Student: The target is a metal-dependent transcriptional regulator from Eubacteriales.

Target sequence: MLSSTVIRYLLTIYRLSPDNRPIPSVFISRQLNVTRSSVAKTLSQLTEENLVEKAHYGKARLSPLGRRLALQYQREQQTFHRLFVQLGLSPQSAEQEAMTVVSALSPEGKQALVALLPHPMPLASGN

Starting minibinder, the first reference: DKVTRKDLKKALLKFLSVVRALERVQDALEDVEDDDDDDDEEFAAAIGAILKKKIAFNKKMLAKAFKNLRKVYRRLLAQ

This is the structural model for those sequences.
């Protein structure tokens, strides 16, 4: 099971660069509201895990594996966003809580939560 | 008496608060384990043990909160 931090970084990089062009690490720092040093440390860890590829001038992009995982998590986040709106959360709250669920729950926990929908969409497993 | 959609939302928010609490403890443990090369490995190990106990407690609370959310949801549908 990937850590919450890893999942949040993969999704953030994907959302900042859907065509997977390398992006400056400062955009990640701004989006996640974390220090540039934290971003640099985490990007180095993700590079060692073959989830991110470093580019020139301090830019980064997702590896092919990192991109496949990011797409799976993006689909999960969209599913939980819809569920939470249906259950009465505001769209803004649903967006934030869907991210929390995607990053924090095991695949089994996510599947159990999705089963609350009358016609649940299958979760993409990142396991 | 009757279960309302307000009751469902309250149960959902409770469940989500436990998910957030679990995430915070998981992140804290990851930070400790990623930095266990630090000068004070014995202190880091002690913190890690505390965080693992907090994770176990939060997983119990998560299961309890989910069971309640499911119960509220099923009762609402049965009305």

Tutor: All structures and binding effects here are computed predictions, not measurements.

Student: Binder residues Asp7, Val25 and Leu76 have no steady target contact. Do D7E, V25A and L76F leave binding intact?

Tutor: Yes, predicted binding is essentially untouched. The replacements also stay clear of the target, and the reference stands.

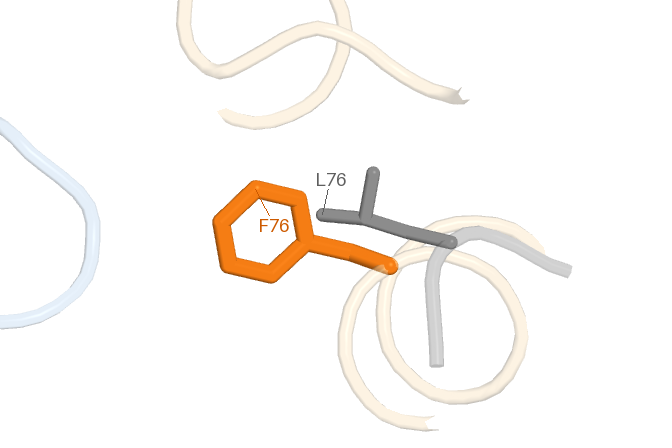
L76F, with no target residue close enough to draw; close-ups show old side chains gray, new ones orange and target residues blue. Throughout, dashed lines are the polar contacts of just the one model drawn; a bond that most other predictions lack is treated as absent in the text.

Student: Binder Leu12 packs against target Phe84, Leu87 and Leu89, Val19 against target Thr100 and Leu105, and Phe66 against target Ala112 and Leu113. Verdict on L12R, V19A and F66E?

Tutor: Severely detrimental in the prediction, with no reliable pose. Two charges land on greasy surface while another side chain shrinks. Burying unpaired charges is a likely cost, though no edit is isolated.

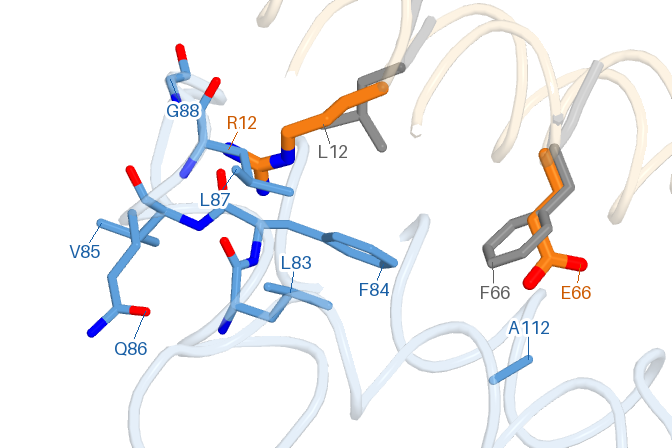
L12R and F66E overlaid on the reference pose, near target Phe84, Leu87 and Ala112.

Student: Binder Arg5 hydrogen-bonds to the target's Gln86 backbone, and Tyr73 rests on its Leu116. Binder Glu23 bonds to target Ser4 and Ser103, touches Ala104 and salt-bridges Arg8. Do R5P, E23L and Y73H strengthen or weaken the complex?

Tutor: They are predicted to weaken it. Pro5 loses contact, and Leu23 keeps only Ala104. His73 adds a bond to the target's Leu116 backbone, and binder Asp27 picks up Ser4 and Arg8, but apparently these don't compensate for the lost polar links.

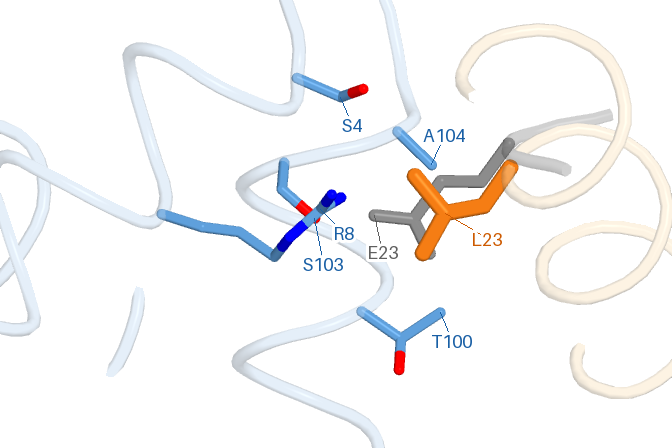
E23L beside target Ser4, Arg8, Ser103 and Ala104.

Student: Binder Glu23 has that polar network, Asp27 grazes target Ser4 and Thr5, and Lys52 has no steady contact. Are E23Q, D27L and K52R likely to make the binder stickier?

Tutor: Yes, it is predicted to be stickier, and this mutant becomes the reference. Gln23 gives up the salt bridge but keeps both serine bonds. Leu27 packs against target Ser4, Thr5 and Arg8, while Arg52 stays away. Binder Gln26 gains a backbone bond to target Ala104, and Glu30 trades its bond to target Ser3 for the backbones of Ser4 and Thr5. Better packing and these new bonds plausibly share the credit.

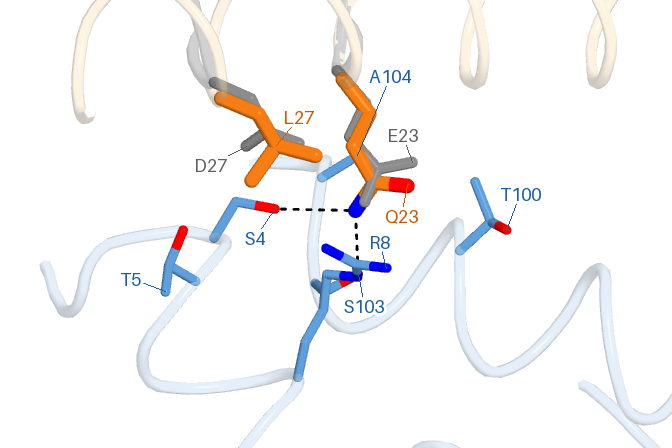
E23Q and D27L among target Ser4, Thr5, Arg8 and Ser103.

Student: Binder Leu27 now covers that patch, Asp34 brushes target Lys41 and Gln45, and Arg70 leans on target Leu116. Does binding survive L27S, D34Y and R70M?

Tutor: The prediction has it badly impaired. Tyr34 and Met70 touch what their predecessors did. Ser27 bonds to target Arg8, but the leucine's packing goes, as do the backbone bonds made by binder Gln26 and Glu30. Leucine may help seat this stretch of helix.

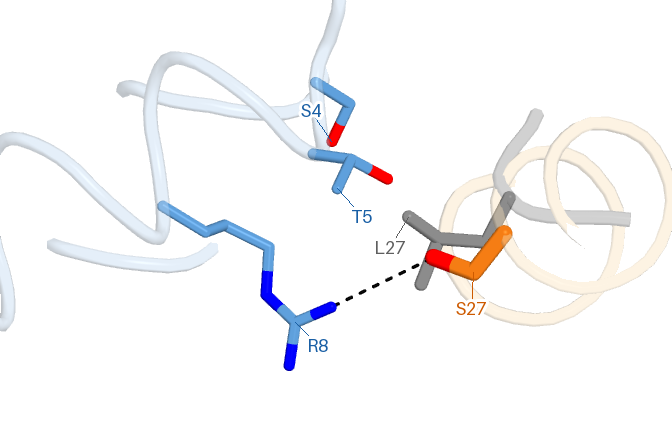
L27S beside target Ser4, Thr5 and Arg8.

Student: Binder Phe15 sits on target Leu113, Arg20 salt-bridges target Glu97, and Gln26 bonds to the target's Ala104 backbone. What is the verdict on F15K, R20M and Q26R?

Tutor: Strongly detrimental, as modelled, with no dependable placement. Lysine brings charge to a nonpolar contact, methionine cannot form a salt bridge, and arginine may not fit glutamine's spot. Any could contribute.

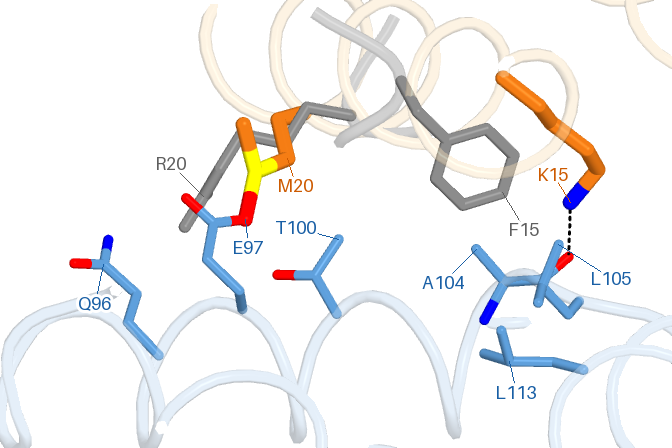
R20M and F15K with target Glu97, Thr100 and Leu113.

Student: Binder Val19 nestles against target Thr100, Val101 and Leu105. Binder Glu30 bonds to target Ser4 and Thr5, and Leu69 touches target Leu116. Do V19S, E30N and L69F tighten or loosen the complex?

Tutor: They are expected to loosen it greatly, and the pose is uncertain. Serine is a poor match for greasy neighbours, and phenylalanine may crowd. Asparagine lacks glutamate's reach and charge, which suit backbone NH groups at the start of a target helix.

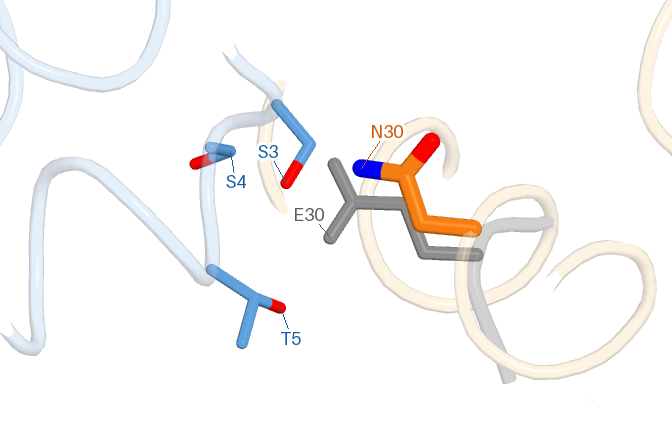
E30N overlaid on the reference pose, beside target Ser3, Ser4 and Thr5.

Student: Binder Leu16 meets target Phe84 and Glu97, Leu62 skims target Leu105, and Phe66 spans target Ala112, Leu113 and Leu116. Would L16Y, L62Q and F66Y make it stickier?

Tutor: No, likely far less sticky, with no convincing pose predicted. All three add polar groups around a largely hydrophobic patch, and tyrosine may be too bulky at 16.

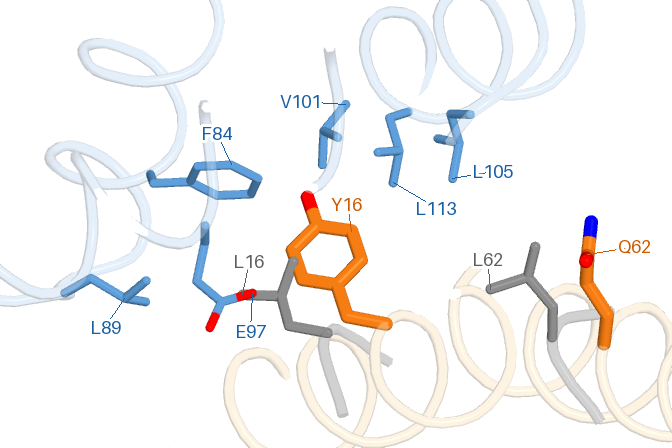
L16Y and L62Q near target Phe84, Glu97 and Leu105.

Student: Binder Leu12 lies on target Phe84, Leu87 and Leu89, Gln23 bonds to target Ser4 and Ser103, and Asp34 hardly reaches the target. Do L12Y, Q23L and D34S preserve binding?

Tutor: Yes, computed binding barely moves, so the reference stays. Tyr12 packs against target Phe84, Leu87 and Leu113, bonding to the last one's backbone. Leu23 swaps hydrogen bonds for packing on target Thr100, Ser103 and Ala104, and Ser34 remains marginal. Gains may offset losses, and leucine at 23 is evidently tolerable in this setting.

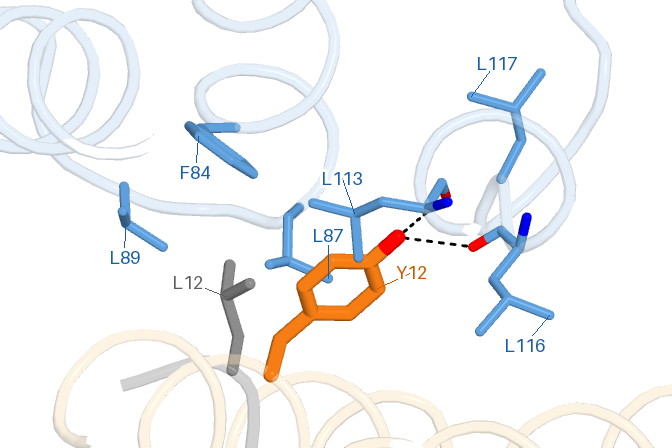
L12Y among target Phe84, Leu87, Leu89 and Leu113.

Student: Binder Arg5 bonds to the target's Gln86 backbone, Asp34 grazes its Lys41 and Gln45, and Arg70 touches its Leu116. Your verdict on R5P, D34N and R70K?

Tutor: Neutral in the prediction, and not kept. Pro5 loses the bond, the Asn34 backbone gains one to target Lys41, and Lys70 retains the packing. Arg5 looks dispensable here.

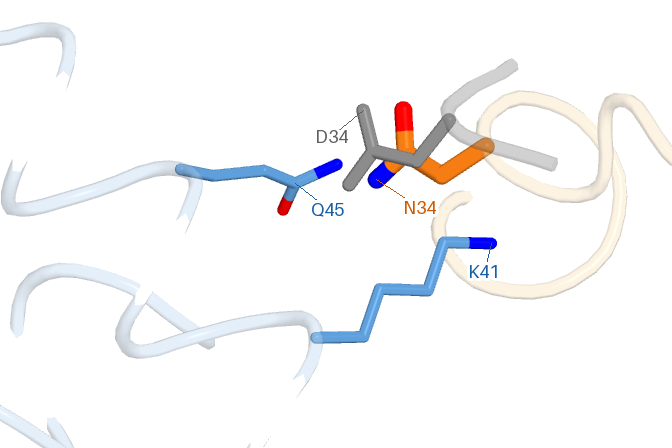
D34N beside target Lys41 and Gln45.

Student: Binder Leu12 has its three hydrophobic partners, Asp34 its faint contacts, and Tyr73 rests on target Leu116 and Pro118. Do L12A, D34N and Y73H strengthen or weaken the complex?

Tutor: They strengthen the modelled complex, giving a new reference. Ala12 touches only target Leu87, the Asn34 backbone bonds to target Lys41, and His73 both packs against target Leu116 and bonds to its backbone. Those bonds may help, but D34N has appeared in a neutral mutant and Y73H in a weaker one, so the combination may matter. The contacts don't explain why shrinking residue 12 is acceptable.

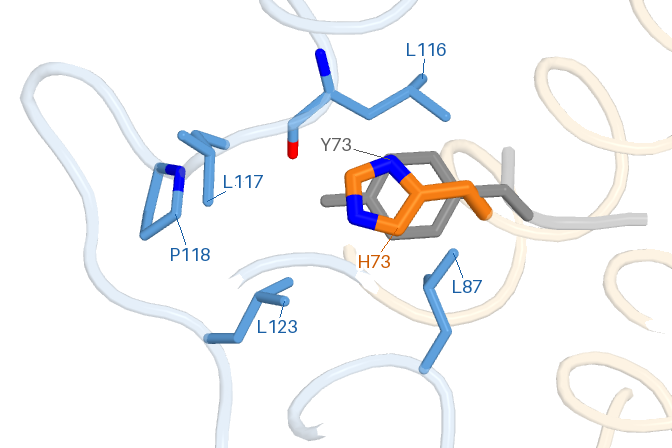
Y73H near target Leu116, Leu117 and Pro118.

Student: Binder Leu13 touches target Leu89, Leu27 now packs only against target Arg8, and Leu62 skims target Leu105. Are L13M, L27A and L62A likely to add stickiness?

Tutor: No, predicted stickiness falls. Met13 keeps its partner, but neither alanine holds a contact, and binder Gln23 loses its bond to target Ser4. As with serine earlier, a small residue at 27 accompanies lost bonds nearby, suggesting that leucine's bulk matters.

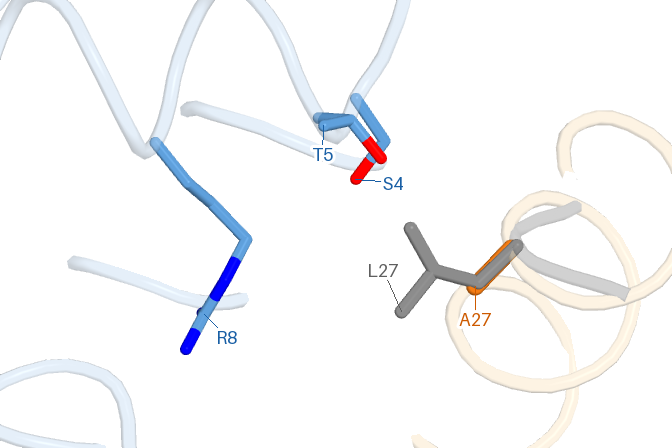
L27A beside target Ser4, Thr5 and Arg8.

Student: Binder Ala21, Val25 and Gly48 make no lasting target contact. Is binding intact after A21K, V25A and G48A?

Tutor: Yes, essentially unchanged in the model, probably because the new residues also miss the target. The reference holds.

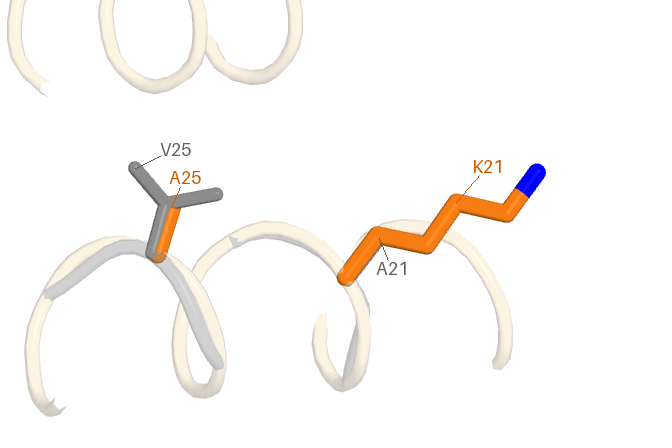
A21K and V25A, with no target residue close enough to draw.

Student: Binder Val25, Ala44 and Leu77 also lack steady target partners. Verdict on V25A, A44N and L77N?

Tutor: Predicted to be neutral, and not carried forward. None gains a partner, so the added polarity seems to go unnoticed at the interface.

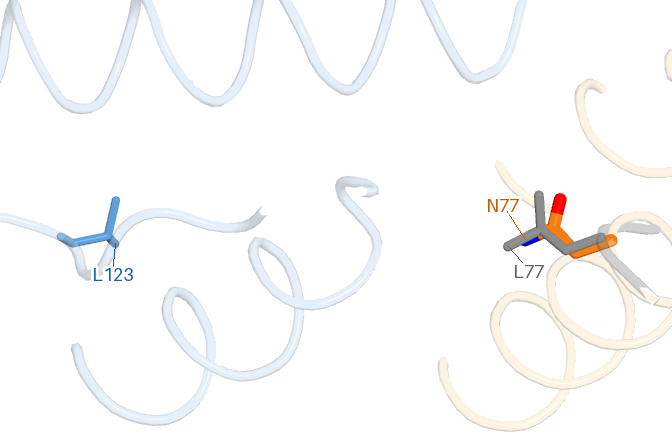
L77N with target Leu123.

Student: Binder Lys2 and Ser17 have no steady contact, and Asp36, in a loop, brushes target Lys41. Do K2I, S17A and D36P strengthen or weaken the complex?

Tutor: Neither, by prediction, so the reference remains. Ile2 and Ala17 stay out of contact, and Pro36 brushes the same lysine. The acid there apparently contributes little.

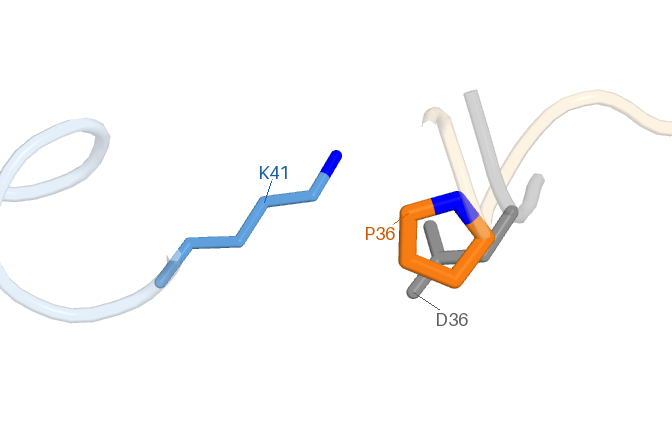
D36P beside target Lys41.

Student: Binder Arg5, Gln26 and Glu30 bond to the target's backbone, at Gln86, Ala104, and Ser4 and Thr5 respectively. Would R5Q, Q26F and E30Y make the binder stickier?

Tutor: No, it is expected to be much less sticky, and no trustworthy pose emerges. Since position 5 has tolerated proline, suspicion falls on the rings. Phenylalanine cannot make glutamine's bond, and tyrosine is a bulky, uncharged substitute for glutamate.

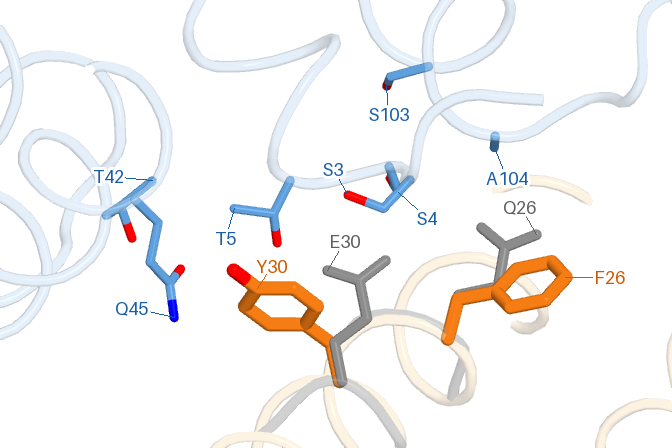
E30Y and Q26F overlaid on the reference pose, near target Ser4, Thr5 and Ala104.

Student: Binder Phe15 contacts target Leu113, Asp35 grazes target Lys41, and Phe66 covers target Ala112, Leu113 and Leu116. Do F15L, D35S and F66L leave binding intact?

Tutor: No, they impair predicted binding. Leu15 and Ser35 keep the old contacts, but Leu66 reaches only target Gly109, and other contacts shuffle. Leucine probably cannot cover the ring's broad footprint, although that edit isn't isolated.

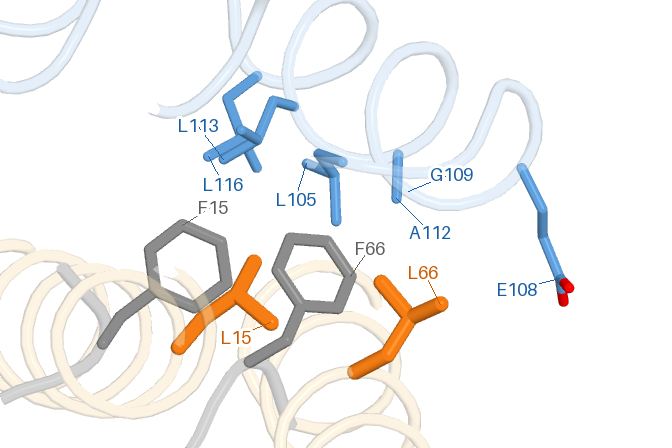
F66L and F15L near target Gly109, Ala112, Leu113 and Leu116.

Student: Which design comes out best?

Tutor: The reference carrying L12A, E23Q, D27L, D34N, K52R and Y73H. It is predicted to bind far better than the start, with a confidently modelled interface.

Final sequence: DKVTRKDLKKAALKFLSVVRALQRVQLALEDVENDDDDDDEEFAAAIGAILRKKIAFNKKMLAKAFKNLRKVHRRLLAQ

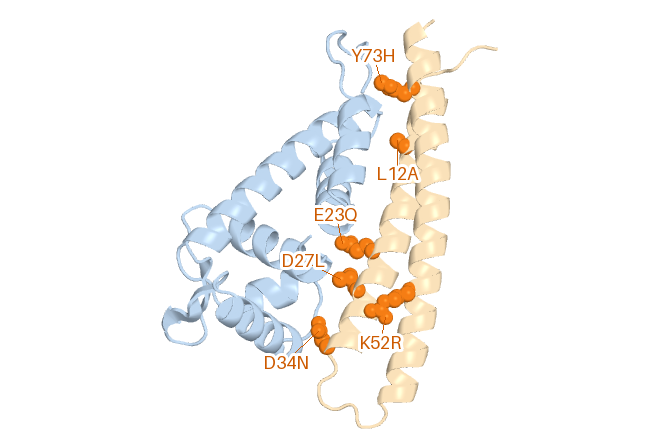
The whole final complex, target pale blue and binder pale orange, with side chains that differ from the start as orange spheres.

Student: So what does this target want from a binder?

Tutor: The predictions favor a hydrophobic patch next to a precise polar network, though grouped edits leave each residue's share uncertain. Binder Phe15, Leu16, Val19, Phe66 and Leu69 cover the target's greasy surface, including Phe84, Val101, Leu105, Leu113 and Leu116. Position 12 accepts alanine, leucine or tyrosine.

On the polar side, they favor binder Arg20 against target Glu97, Gln23 by the target's serines, and Gln26, Glu30, His73 and the Asn34 backbone as hydrogen-bond partners. Position 27 suits leucine, packed against target Arg8.

They disfavor charged or polar substitutions in the hydrophobic patch, small residues at 27, aromatic rings at 26 and 30, and losing Phe66. Edits away from the interface make little predicted difference.